# Design review: a nanobody against a Rhodospirillales regulator

The target was a predicted transcriptional regulator from Rhodospirillales.

Target sequence: MLETFETVAKAVADPTRIRILKVLEGGELCVCQITAVLDLAPATVSKHLAALKVAGLLQQRRDGKWIYYRLAERDLNPYARAFLALVATALDDDQTIAVDAEALARVSAADLAVLCERARATFVPEEKP

Starting nanobody, numbered sequentially along the chain: EVQLQESGGGLVQAGGSLRLSCAASGSISNARLVGWYRQAPGKQREVVAVIFKGGRIIYVDSVKGRFTISRDNAKNTVYLQMNSLKPEDTAVYYCNVMSSSSTGRNEWGKGTLVTVSS

Co-folded model of the target and the binder:
Amino acid sequence: MLETFETVAKAVADPTRIRILKVLEGGELCVCQITAVLDLAPATVSKHLAALKVAGLLQQRRDGKWIYYRLAERDLNPYARAFLALVATALDDDQTIAVDAEALARVSAADLAVLCERARATFVPEEKP
Amino acid sequence: EVQLQESGGGLVQAGGSLRLSCAASGSISNARLVGWYRQAPGKQREVVAVIFKGGRIIYVDSVKGRFTISRDNAKNTVYLQMNSLKPEDTAVYYCNVMSSSSTGRNEWGKGTLVTVSS
């Protein structure tokens, strides 16, 4: 359907939304973890996540007060499916994706409750006088 | 949920080598990342080396060229070969597996102490 194709195309035509897709390729993350990796304002991240969800690229799950996102696996439109397959093999050498992977490694060490209370990031710079 | 058991730590002189092992109680082949973190006294836990699903490997700059992470999916084991050890590498080393499950939980080992004497 032309409208669905356009919605997917518009959703993926943004570097931040592509970063989100790459960050989620290994499994679901809490919104706080995604926000911490991207190091962007929570409202900005929420807008990107909503656009990807509307396009059928992400699925949302609520668990108490935590909101999780994952790459879509159910009710996939054919265009979202094709693009997610492309992303799975794309950008492996990209510098921005490598930086996000490093951030994810650090975020994985953080306590989820502490991370989400801060609402921004686990990248509190080490104090170096 | 996976339980992790580290081994291979100990006391070694500067310039020496150690190999750490992390045995997992279940499959780690689909984990989002597996890896090694360390915590020196009075410092925050930091990444040492991780392997992402898909094979991307990341090392902290201070260990590049000296440490090698690997895994054996058939044995559900992650390894860290540590060569050219320095006193600055003294820390408790933790194995970590970040699950791709719906909970997104990290599984941590209890840690193994590595002491590098000058």

The structures, and the effect of every edit, were computed rather than measured.

## Trial 1: Arg32 to Asp and Arg56 to Asn

According to the prediction, Arg32 to Asp in CDR1 with Arg56 to Asn in CDR2 made the binder far worse at holding the target. Arg32 had hydrogen-bonded to the backbone of target Gly27 and Glu28, and Arg56 to that of target Asp92. The variant could not be placed reliably, and neither edit could be blamed alone. Both were dropped.

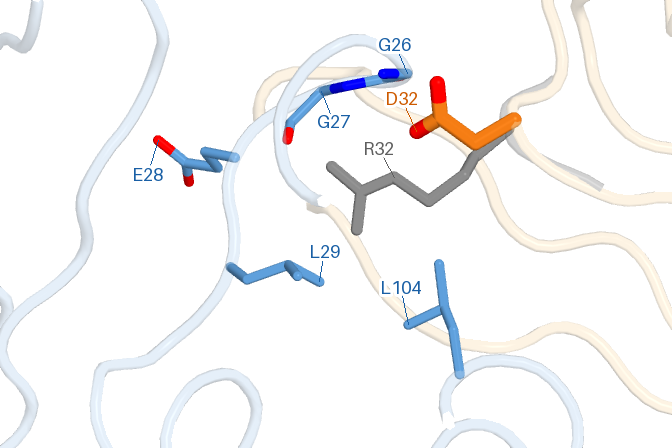
Arg32 to Asp, laid onto the earlier pose, with the old side chain gray, the new one orange, and target residues including Gly27 and Glu28 blue. Here and below, any dashes link polar atoms that lie close in one sampled model; the description keeps to bonds found in a majority of the models.

## Trial 2: Ser100 to Thr

With Ser100 to Thr in CDR3, predicted engagement of the target persisted essentially unchanged. Serine had only grazed target Gly26, Gly27 and Glu28, and threonine merely brushed Gly26, so its extra methyl group apparently found little to rest on. The starting design remained the best so far.

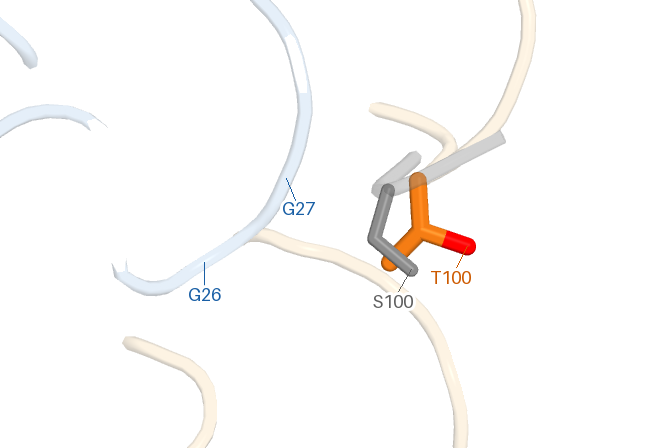
Ser100 to Thr beside target Gly26 and Gly27.

## Trial 3: Leu33 to Pro and Phe52 to Leu

With Leu33 to Pro in CDR1 and Phe52 to Leu in CDR2, the binder likely ranked alongside the best design so far. Position 33 hardly reached the target either way. The smaller Leu52 kept contact with target Ala101 but lost Leu104. As the pose shifted, binder Lys53 met target Glu25 and binder Tyr37 stopped packing against target Ala105, perhaps an even trade. Neither edit was kept.

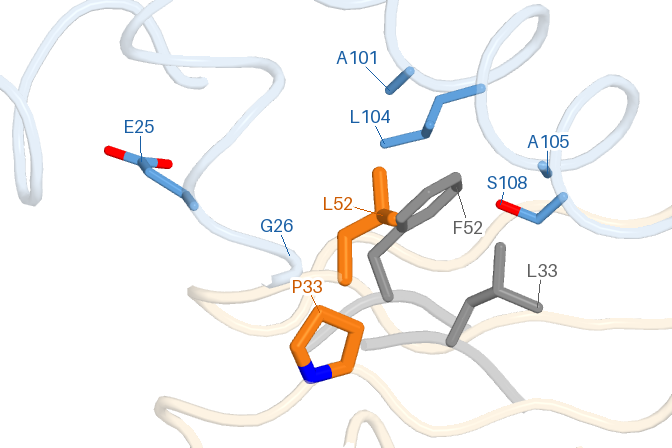
Leu33 to Pro and Phe52 to Leu near target Gly26, Ala101, Leu104 and Ala105.

## Trial 4: Leu33 to Tyr

Leu33 to Tyr was predicted to leave the binder about equally good at holding the target. The larger ring rested on target Ala105, which leucine had only skimmed, and binder Arg32 gained a salt bridge to target Glu25. The contacts did not explain why these gains brought no benefit. Leu33 stayed.

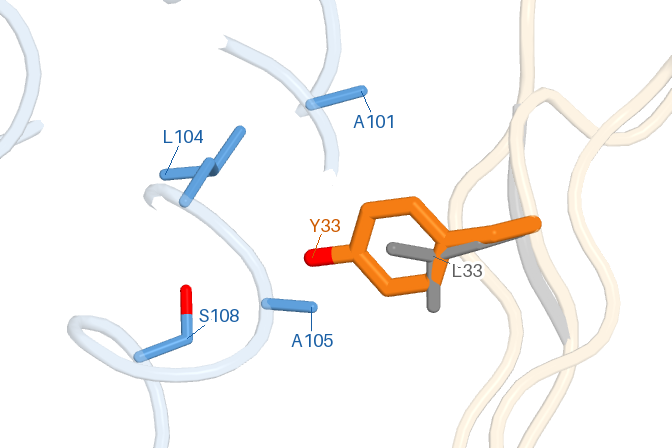
Leu33 to Tyr near target Ala105 and Ser108, with the old binder laid onto the new pose.

## Trial 5: Arg32 to Tyr and Leu33 to Met

With Arg32 to Tyr and Leu33 to Met, modelled engagement of the target intensified greatly. In a shifted pose, Tyr32 gave up arginine's backbone hydrogen bonds and lay against target Glu25, Gly26 and Leu104. Glycine has no side chain, which plausibly left room for a flat ring next to the leucine. Binder Met33 and Phe52 settled against target Ala105, and binder Met98 against target Gly26. This trial alone could not divide the credit, and both edits were carried forward.

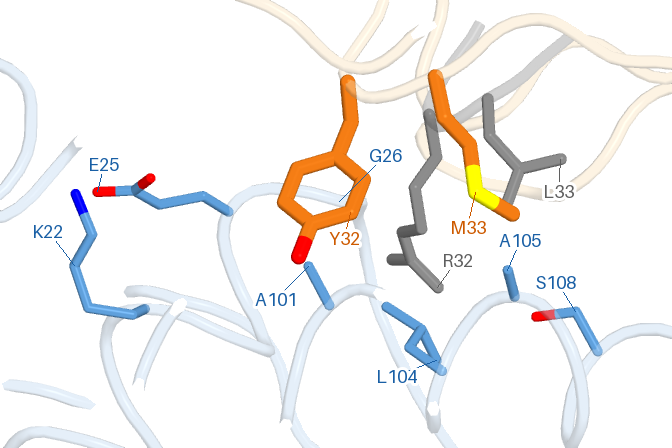
Arg32 to Tyr and Leu33 to Met among target Glu25, Gly26, Leu104 and Ala105.

## Trial 6: Tyr32 to Arg

With Tyr32 to Arg, the binder likely ranked far below the best design so far. Arginine still reached target Gly26 and Leu104 and hydrogen-bonded to the Val23 backbone, but the pose moved and binder Arg56 lost a salt bridge to target Glu102. Because Met33 remained, this reversal isolated the importance of Tyr32, which was retained.

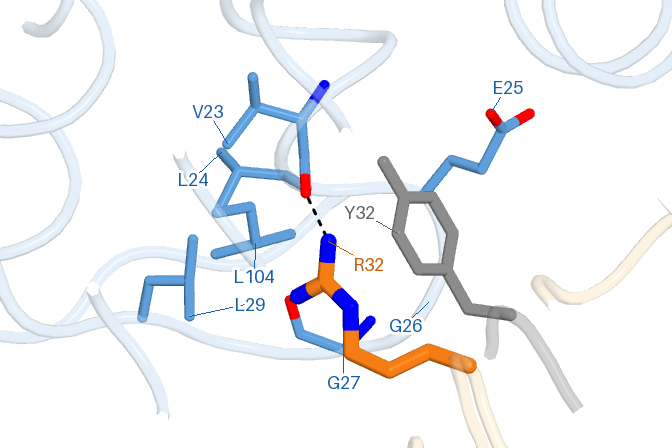
Tyr32 to Arg beside target Val23, Glu25, Gly26 and Leu104.

## Trial 7: Tyr32 to Asn

According to the prediction, Tyr32 to Asn made the binder much worse at holding the target. Asparagine kept target Glu25 but lost Gly26 and Leu104, and binder Phe52 came away from target Ala105. A short polar amide probably could not cover the surface that the ring had spanned. The edit was discarded.

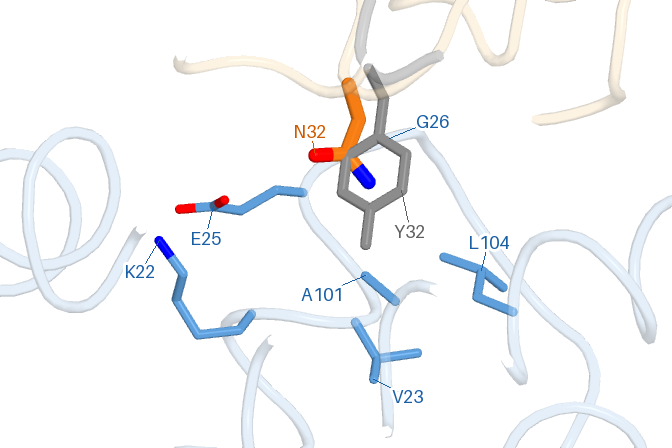
Tyr32 to Asn with target Glu25, Gly26 and Leu104.

## Trial 8: Tyr32 to Arg and Arg56 to Ser

In the variant combining Tyr32 to Arg with Arg56 to Ser, predicted engagement waned sharply. Arg32 replaced the ring's packing with a hydrogen bond to the backbone of target Lys22. Ser56 made no lasting contact, whereas the longer, positive arginine had lain on target Ala98 and paired with Glu102. Tyr32 to Arg was already very costly alone, so serine's share was unclear. Neither edit was kept.

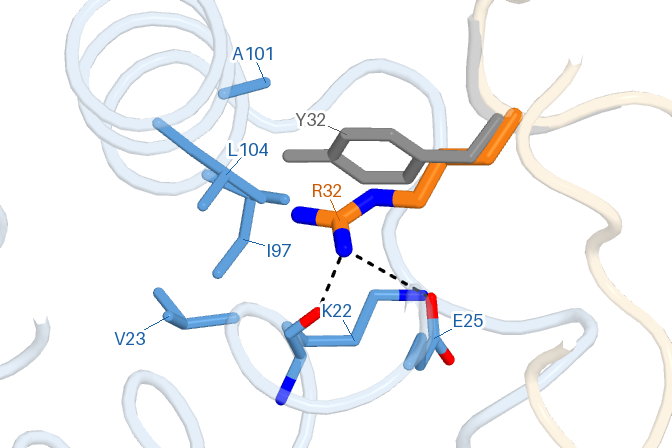
Tyr32 to Arg near target Lys22, Glu25 and Leu104, with the old binder laid onto the new pose.

## Trial 9: Tyr32 to Asn and Phe52 to Asp

With Tyr32 to Asn and Phe52 to Asp, the binder likely ranked far below the best design so far. Asn32 rested only on target Gly26. Phe52 had covered target Ala101, Glu102 and Ala105, but aspartate scarcely reached Ala101 in the shifted pose. A carboxylate should suit those alanines and the acidic glutamate poorly, although Asn32 alone could have explained a large loss. Both edits were dropped.

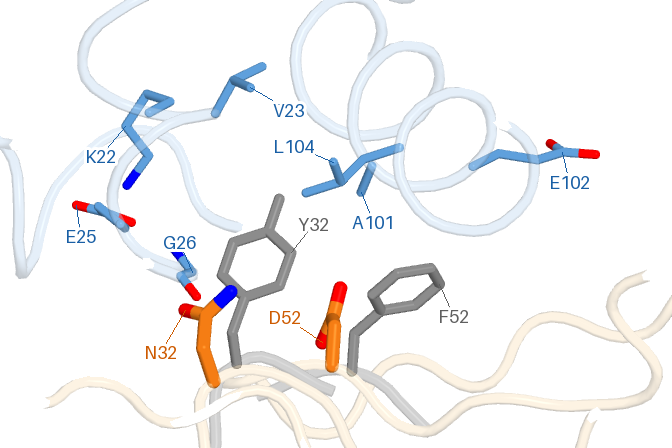
Tyr32 to Asn and Phe52 to Asp near target Gly26, Ala101, Glu102 and Leu104.

## Trial 10: Ile58 to Leu

Ile58 to Leu in CDR2 was predicted to make the binder better at holding the target. Both side chains lay against target Glu102, so the contacts did not explain the gain. Moving the branch point farther from the backbone may have eased the fit. Leu58 joined Tyr32 and Met33 in the best design so far.

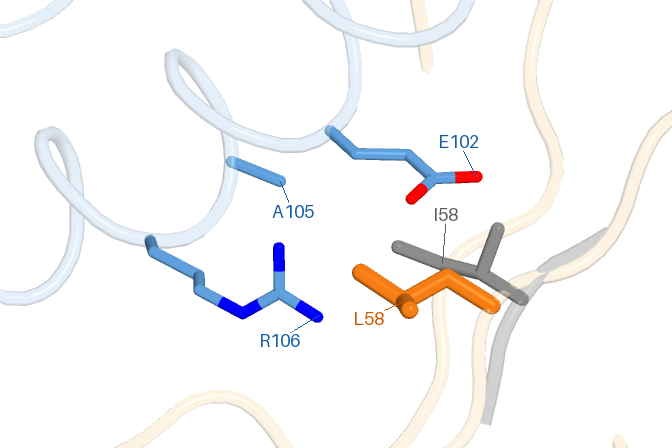
Ile58 to Leu beside target Glu102, Ala105 and Arg106.

## Trial 11: Tyr32 to Arg

When Tyr32 to Arg was made in the Leu58 design, computed engagement waned steeply. Arginine hydrogen-bonded to the backbone of target Lys22 and Val23 but gave up Glu25, Gly26 and Leu104. Polar bonds again appeared a poor substitute for the ring's packing, and Tyr32 stayed.

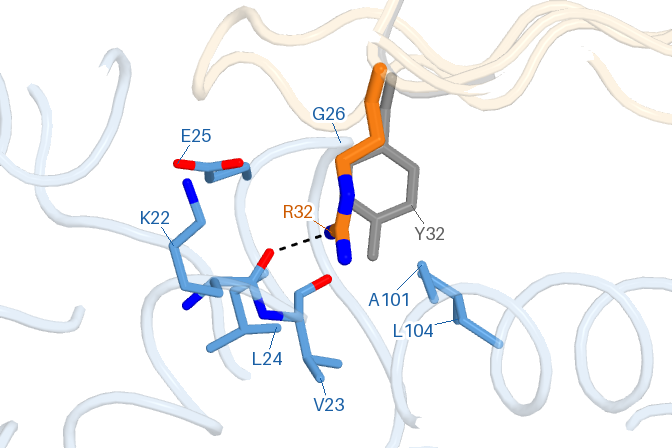
Tyr32 to Arg among target Lys22, Val23, Gly26 and Leu104.

## Trial 12: Arg56 to Glu

With Arg56 to Glu, the binder likely ranked far below the best design so far. Arginine had rested on target Ala98, whereas glutamate formed a salt bridge with target Arg81 in a different pose. Repulsion from target Glu102 may have disfavored the earlier placement, and the new ion pair evidently did not compensate. Arg56 was retained.

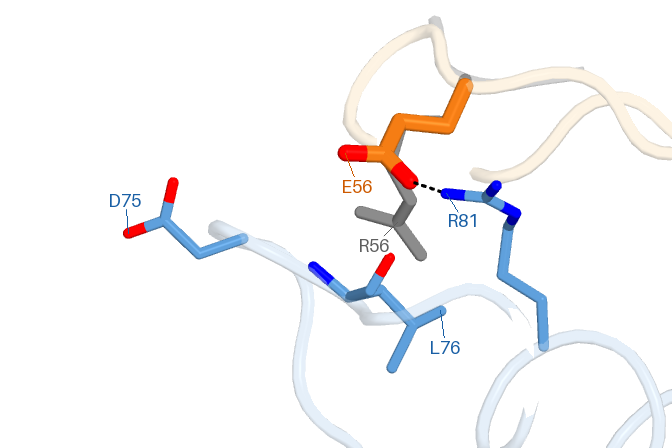
Arg56 to Glu near target Asp75, Leu76 and Arg81, with the old binder laid onto the new pose.

## Trial 13: Tyr32 to Gly

According to the prediction, Tyr32 to Gly left the binder far worse at holding the target. Glycine only brushed target Glu25 and Gly26, the pose shifted, and binder Met98 lost its packing against target Leu104. This suggested that tyrosine contributed through its own bulk, beyond simply displacing arginine. The edit was discarded.

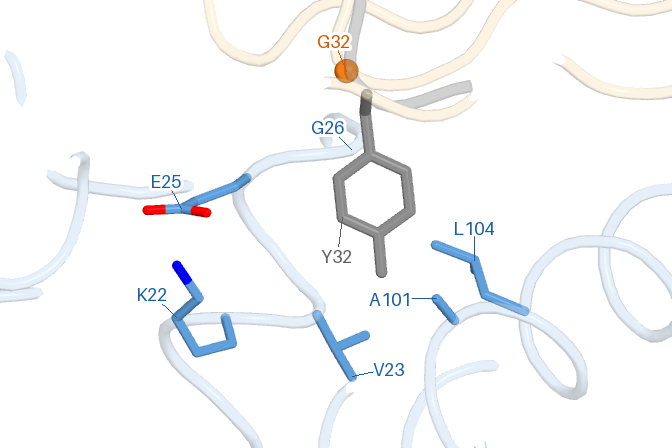
Tyr32 to Gly beside target Glu25, Gly26 and Leu104.

## Trial 14: Tyr32 to Trp and Met98 to His

With Tyr32 to Trp and, in CDR3, Met98 to His, predicted engagement waned. Tryptophan kept tyrosine's partners and added target Ala101. His98 hydrogen-bonded to the backbone of target Gly26 but lost methionine's hydrophobic contact with Leu104. The decline was milder than with other replacements of Tyr32, consistent with a preference for a ring there, but either edit could have caused it. Neither was kept.

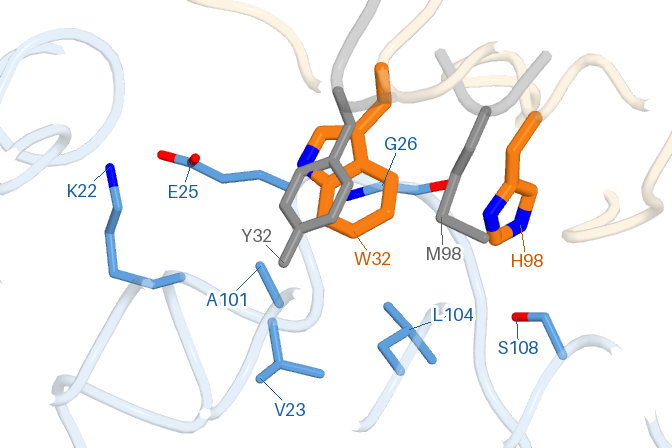
Tyr32 to Trp and Met98 to His among target Glu25, Gly26, Ala101 and Leu104.

## Trial 15: Ser100 to Arg

With Ser100 to Arg, the binder likely ranked above the best design so far. Serine had only grazed target Glu25, whereas Arg100 formed a backbone-to-backbone hydrogen bond with it and reached target Leu71. Binder Ser99 also gained main-chain bonds to target Gly26 and Gly27. The long side chain may have anchored CDR3 where serine and threonine could not, letting the backbones pair. The edit was kept.

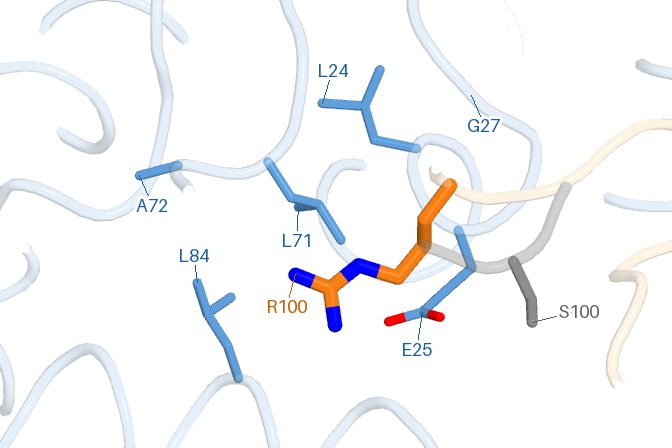
Ser100 to Arg near target Glu25, Gly27 and Leu71, with the old binder laid onto the new pose.

## The resulting design

The best design overall carried Arg32 to Tyr, Leu33 to Met, Ile58 to Leu and Ser100 to Arg. It was predicted to hold the target far better than the starting nanobody, with a confidently modelled interface.

Final sequence: EVQLQESGGGLVQAGGSLRLSCAASGSISNAYMVGWYRQAPGKQREVVAVIFKGGRILYVDSVKGRFTISRDNAKNTVYLQMNSLKPEDTAVYYCNVMSRSSTGRNEWGKGTLVTVSS

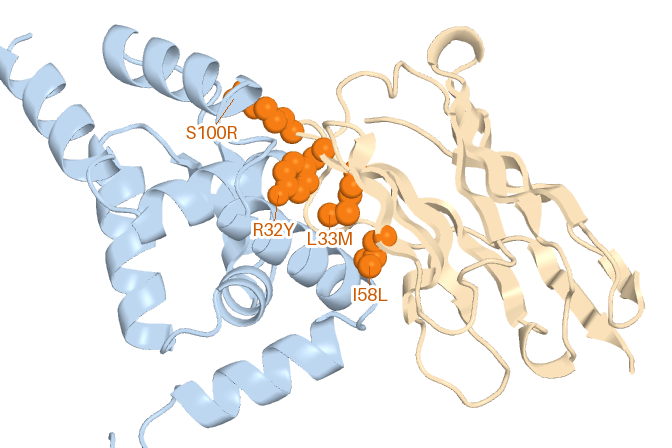
The final complex, with the target pale blue, the binder pale orange and the side chains that differ from the start as orange spheres.

## What this target wants from a binder

The predictions most clearly favored tyrosine at binder position 32, lying across target Glu25, Gly26, Ala101 and Leu104. Around it, binder Met33, Tyr37, Phe52 and Met98 covered the alanine-rich target helix from Ala101 to Ala109. Hydrophobic or aromatic side chains seemed suitable there, though none of these was individually shown to be essential.

Beside target Glu102, the predictions favored a positive arginine at binder position 56 and leucine over isoleucine at 58. At 100 they favored arginine, long enough to reach target Leu71 while CDR3 paired with the target backbone from Glu25 to Glu28.

They disfavored arginine, asparagine or glycine at 32, glutamate at 56, and Trp32 combined with His98. New hydrogen bonds or salt bridges did not rescue variants that gave up the ring's packing or moved to a different pose.